Scientist: The target is an outer membrane beta-barrel domain protein from Oceanithermus: MRKVLAVAALMMVLSFASAKSYMGVFSGYPEAIGVQYTMDSGMRFSIGLPVFGGFGVAGSADMIMGSGPLGVEGFDLNYYYGAGVSAFFVNYTFYGSAFGVNGHGLLGVEWMIPDTNFGVFSEAQIGAEYDSYFAFGPFFGGRFGVNFR

The starting binder has 70 residues: SRAERLLELYARNQALNFAFAASVRATQDELDRRGDGDPEELEREFVERVRRAGRRRRRISTEDVAEALS

Predicted complex (target, then binder):
Amino acid sequence: MRKVLAVAALMMVLSFASAKSYMGVFSGYPEAIGVQYTMDSGMRFSIGLPVFGGFGVAGSADMIMGSGPLGVEGFDLNYYYGAGVSAFFVNYTFYGSAFGVNGHGLLGVEWMIPDTNFGVFSEAQIGAEYDSYFAFGPFFGGRFGVNFR
Amino acid sequence: SRAERLLELYARNQALNFAFAASVRATQDELDRRGDGDPEELEREFVERVRRAGRRRRRISTEDVAEALS
């Protein structure tokens, strides 16, 4: 009896875990190009290539904390805001490696293209960064891309 | 307006970021094309040039932020 209930509970959790997630692709700073995955909970994760050349990887974890319509008649245009962290690592083969991390707030706008599942978005990120070359300082970043809802 | 100044600040800092990233890639390409030389000297030159460009970027960004807040 207990094992049947545990399996049923796990199956119900897995069913809820699959709800209403969406993917997106973007370009920006510090990620030259990347993919992002946004969960219904508002958690968003990304992976991509840093803008700094070399052989590298960049990633982020963000929380979308709120959103709403901009109220522009005739357009499905929404703002959103949140906060997150990002990191990158790059190896220059003959010139050593570098890494950086940042914490940021974010603010974005998404336009849902009529009669499609596509949302075009633009997002600004502002915060503080630490990197191996320059230590602590201000961070400015952002993304522009498309979500496939 | 205040909103216009903040957008201009953001746009300038993004332009500085992309210019810095481009300078890093250009430095890598230039040193790769030389091909010859002591590996330790090439690494030192790469690091020095990138740090110089990054310090310049941060100086300009700090001045821009300070002006916007004044």

Where do they meet?

Colleague: The binder's two helices lie against the target's strands and loops. They meet aromatics (Y29, F52, Y92, Y95, Y133, F134, F140), exposed backbone around G141, and the acidic pair E129 and D131. All structures and outcomes here are model predictions, unverified by experiment.

Scientist: Each step mutates the best binder so far, the incumbent. Are E43F, G54L and R57V together likely to harm binding?

Colleague: Yes, likely severely. In helix 2, E43 lay against target Y95, binder G54 grazed target F134, and R57 hydrogen-bonded to target Y29 and paired with E129. Valine can make neither polar link, but the variant has no reliable pose, so the cause stays open.

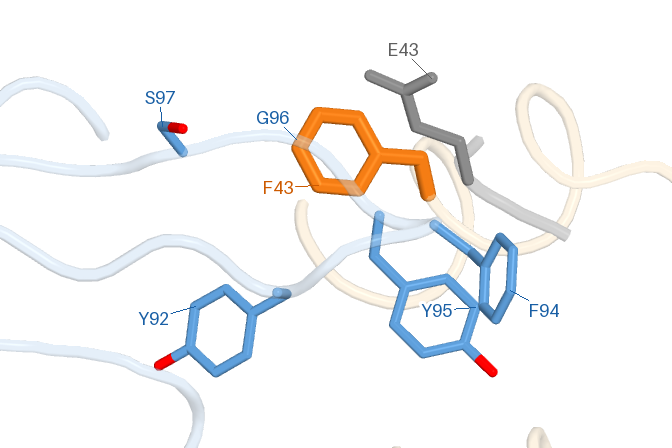
E43F on the earlier pose near target F94 and Y95, with the old side chain gray, the new one orange and target residues blue. Only one of the repeated predictions is pictured each time, with dashes for its possible hydrogen bonds; the text goes by what most predictions agree on, which may be fewer bonds.

Scientist: Could N13G, Q28L and R51G boost binding?

Colleague: Yes, they likely do, and all three carry forward. In helix 1, Q28 hydrogen-bonded to the backbone of target G54. Leucine gives that up, keeps target Y92 and Y95, and adds G53, perhaps because a nonpolar side chain suits those rings. The glycines shed most of N13's contact with target F140 and R51's with Y133 and F134. No mutation can be credited alone.

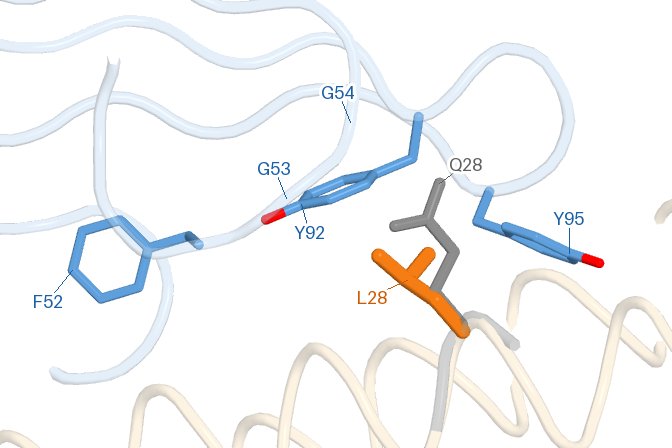
Q28L beside target G53, Y92 and Y95.

Scientist: Is N17E with L28F and F46I an improvement or a regression?

Colleague: A large predicted regression, with no dependable pose. N17 touched target Y29 and hydrogen-bonded to the backbone of F140, and glutamate lacks its amide donor. L28 and F46 both rested on target Y92 and Y95, so reshaping them may also spoil that fit.

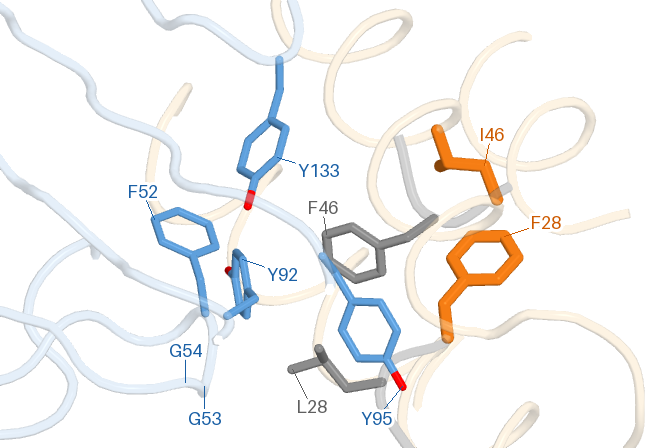
L28F and F46I on the earlier pose, near target Y92 and Y95.

Scientist: Would you expect S61Q to help engagement?

Colleague: Yes, it should help, and it joins the incumbent. This helix 2 serine only brushed target P138, whereas the longer glutamine reaches F140. Binder L9 also settles on F140, and V65 on P138. Better coverage there plausibly outweighs the losses, which include binder R57's salt bridge to target E129.

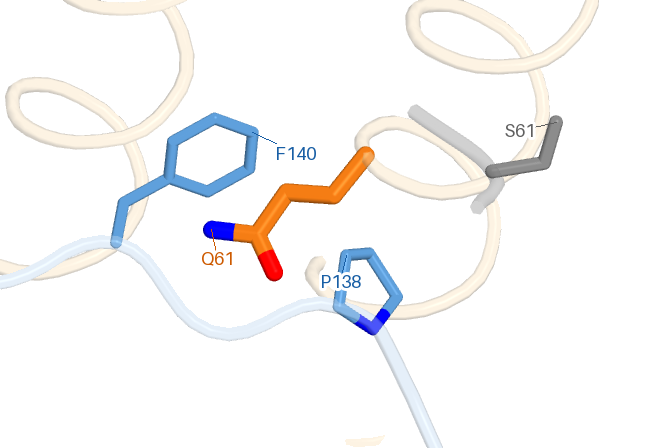
S61Q beside target P138 and F140, with the old binder laid onto the new pose.

Scientist: Assume D32E, L42Y and R58S go in. Is binding predicted to drop?

Colleague: No, it's predicted to stay level, so the incumbent stands. Binder E32 touches target Y95 without aspartate's hydrogen bonds, and Y42 meets it less than leucine did. S58 loses the salt bridges to target E129 and D131, but binder R57 regains E129 and R55 meets F134, which may compensate.

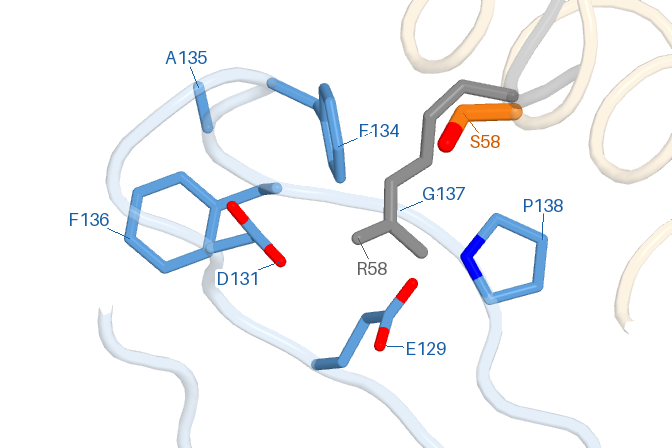
R58S near target E129, D131 and F134.

Scientist: Do F20L, A21E and F46Q bring stronger binding?

Colleague: No, predicted binding weakens sharply, and no trustworthy pose emerges. F20 sat against target F52 and F134, A21 against V51 and F52, and F46 against Y92 and Y95. Removing two rings and putting a charge into a snug nonpolar spot could each be costly.

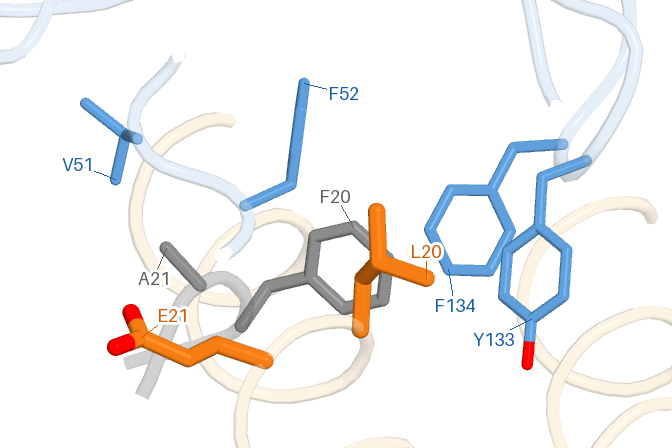
F20L and A21E near target V51, F52 and F134.

Scientist: Is G37E likely to be harmful?

Colleague: No, likely neutral, and it isn't kept. Position 37 lies in the binder's connecting loop, where neither residue holds steady contact with the target.

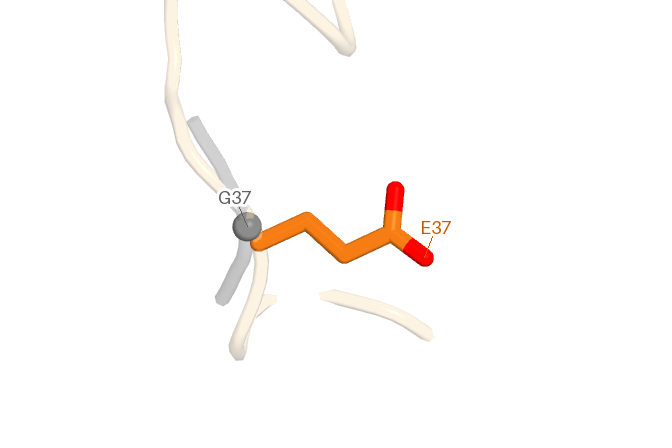
G37E, with no target residue close enough to draw.

Scientist: Could Y10Q, L31I and G54V boost binding?

Colleague: No, they likely reduce it greatly. Y10, in helix 1, covered target A124, I126 and G141 and hydrogen-bonded to the G141 backbone. Glutamine meets S122 and E123 instead, and the pose shifts. Binder I31 keeps target Y95, while V54 now presses on F134. Losing the tyrosine's hold or crowding position 54 could explain the shift.

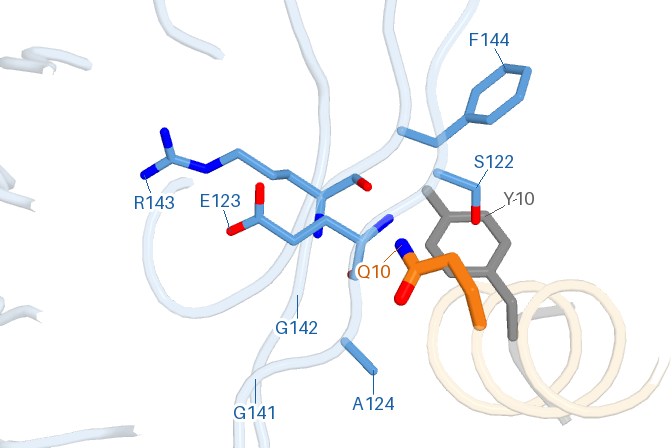
Y10Q near target S122, E123 and G141, with the old binder laid onto the new pose.

Scientist: Is Y10M with Q14N and L31E an improvement or a regression?

Colleague: A predicted regression. M10 lies along target A124, Q125 and I126 but loses G141, although binder N14 now hydrogen-bonds to that backbone. E31 stays on target Y95 and adds a backbone hydrogen bond, while binder L42 loses that ring. The new bonds may not repay the lost packing.

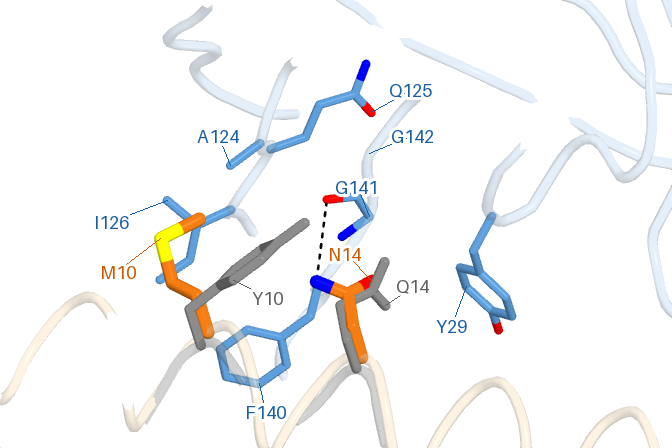
Y10M and Q14N near target A124, I126, F140 and G141.

Scientist: Would you expect R58F to help?

Colleague: No, predicted engagement seems unaffected, so it isn't adopted. Phenylalanine trades the salt bridges for packing on target E129, F134 and F136, and keeps G137. Again binder R57 pairs with E129 and R55 meets F134, suggesting that R58's charge is dispensable.

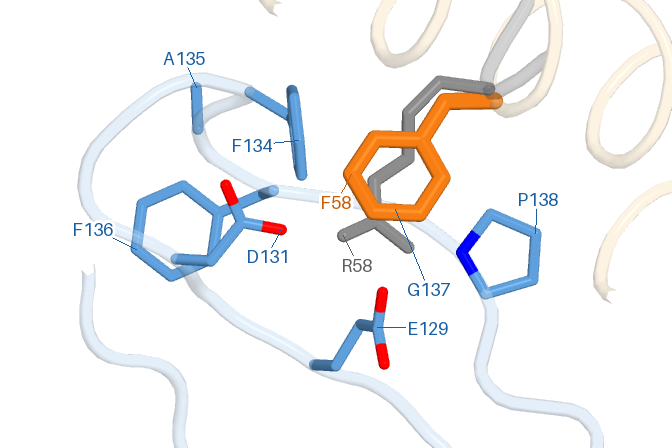
R58F near target E129, F134, F136 and G137.

Scientist: Assume L9F, F20H and T62A go in. Is binding predicted to drop?

Colleague: Yes, it's predicted to drop steeply, leaving no credible pose. L9 lay on target F140, and T62 only skimmed P138. Histidine is more polar than F20 and may suit target F52 and F134 poorly, though the three effects can't be separated.

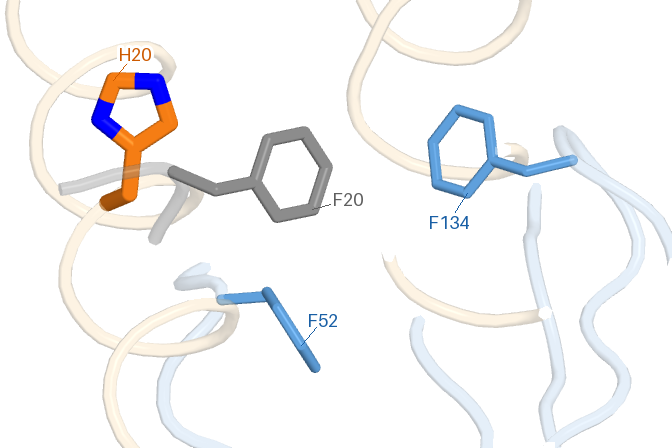
F20H on the earlier pose, near target F52 and F134.

Scientist: Do N17Y, F20Y and L28Y bring stronger binding?

Colleague: No, modelled binding is far weaker. Binder Y17 keeps target Y29 and adds V51, but loses the backbone bond to F140. Y20 keeps F52 but loses F134, and Y28 retains only Y95. Binder Y10 also leaves target A124 and I126, so the added bulk may keep helix 1 from seating.

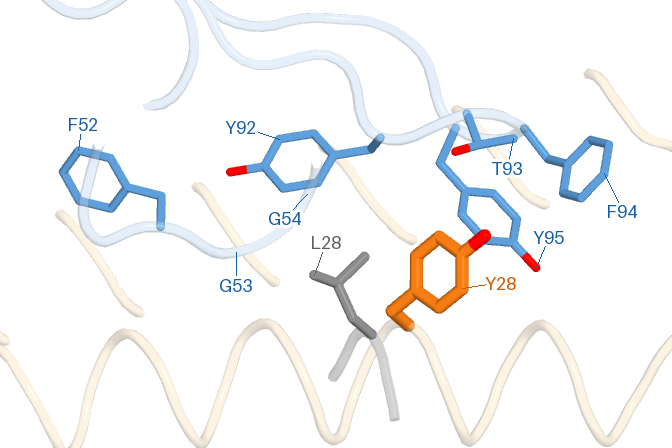
L28Y near target G53, Y92 and Y95.

Scientist: Is L42V likely to be harmful?

Colleague: No, likely neutral, and leucine stays. Valine still touches target Y95 from helix 2, so a shorter nonpolar side chain seems sufficient.

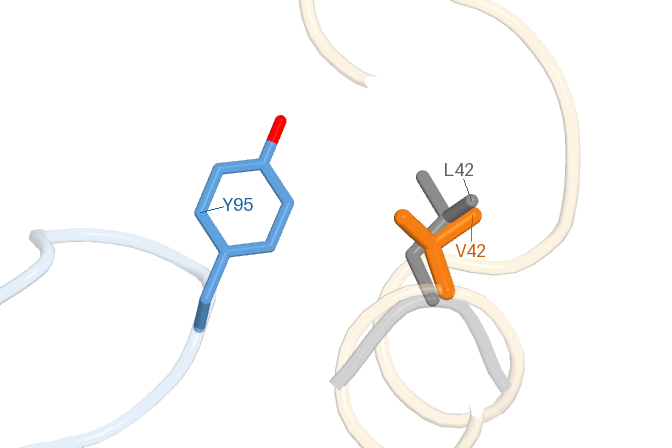
L42V beside target Y95.

Scientist: Could E43R boost binding?

Colleague: No, binding likely stays level, and the incumbent holds. Arginine keeps glutamate's contact with target Y95 and adds F94, while binder L42 loses Y95. Charge seems to matter little here, perhaps because either residue can lay its carbon chain against the ring.

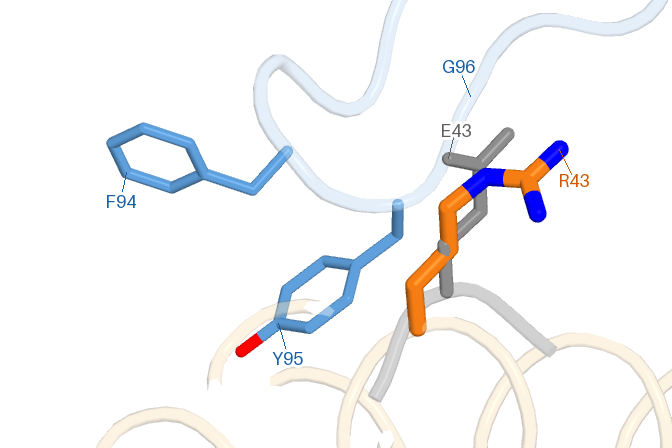
E43R beside target F94 and Y95.

Scientist: Is Q14M with L31V and R58E an improvement or a regression?

Colleague: A predicted improvement, and all three are kept. M14 offers a less polar surface to the same target residues, F140 and G141, and V31 stays on Y95. E58 swaps salt bridges for like charges near target E129 and D131, ordinarily a penalty. Binder R57 regains E129, and R55 touches F134 and hydrogen-bonds to the backbone of Y133. Similar shifts accompanied S58 and F58 without a gain, so the source of the benefit is unclear.

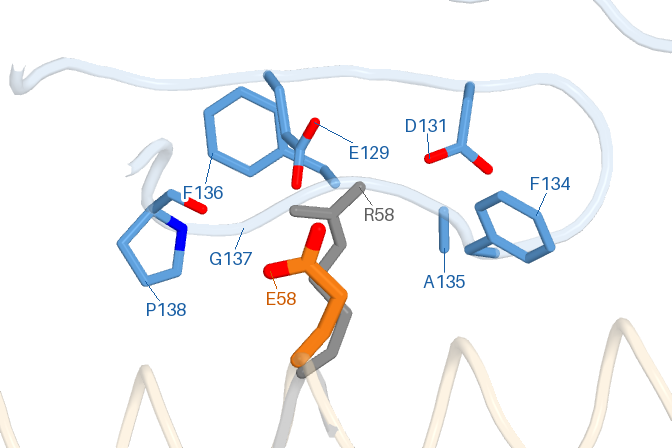
R58E near target E129, D131 and G137.

Scientist: Would you expect V47E, G54I and R57W to help?

Colleague: No, they should badly hinder engagement, and no convincing pose forms. V47E puts a charge where valine met target Y133, G54I adds bulk beside F134, and R57W removes the arginine that bonded to Y29 and E129. Any of these could be responsible.

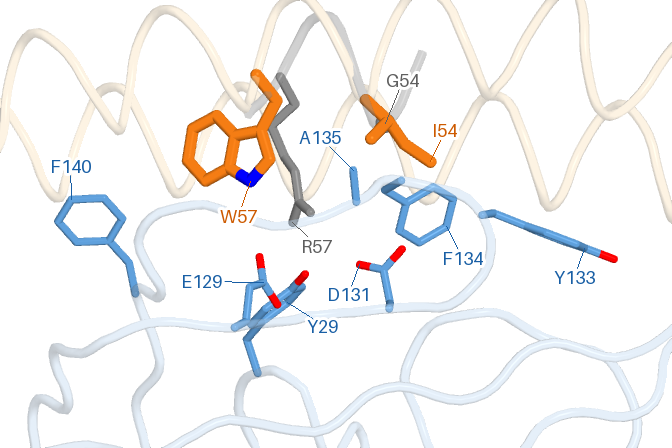
R57W and G54I on the earlier pose, near target Y29, E129 and F134.

Scientist: Which design comes out best?

Colleague: The one carrying N13G, Q14M, Q28L, L31V, R51G, R58E and S61Q. It is predicted to bind far better than the start, with a confidently modelled interface: SRAERLLELYARGMALNFAFAASVRATLDEVDRRGDGDPEELEREFVERVGRAGRRRERIQTEDVAEALS

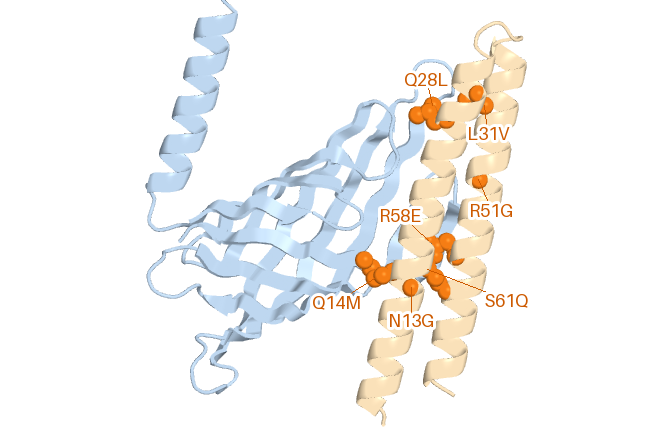
The final complex, with the target pale blue, the binder pale orange and side chains that differ from the start as orange spheres.

Scientist: So what does this target want from a binder?

Colleague: The predictions favor nonpolar coverage of its aromatics, secured by well-placed hydrogen bonds. In helix 1, that means Y10 and N17 bonding to the target backbone at G141 and F140, F20 against target F52 and F134, a small A21 against V51, and a medium aliphatic residue like L28 on Y92 and Y95.

In helix 2, they favor F46 on those same tyrosines, V47 on target Y133, glycine at 54, and R57 reaching target Y29 and E129. Position 61 benefits from glutamine's reach to target F140, the only gain traced to a single mutation. Binder positions 37, 42, 43 and 58 tolerate some variation.

They disfavor replacing binder Y10, N17, F20, F46 or R57, putting rings at 28, enlarging 54, or placing acids at 21 and 47. Those warnings all come from combined mutations, so each is tentative on its own.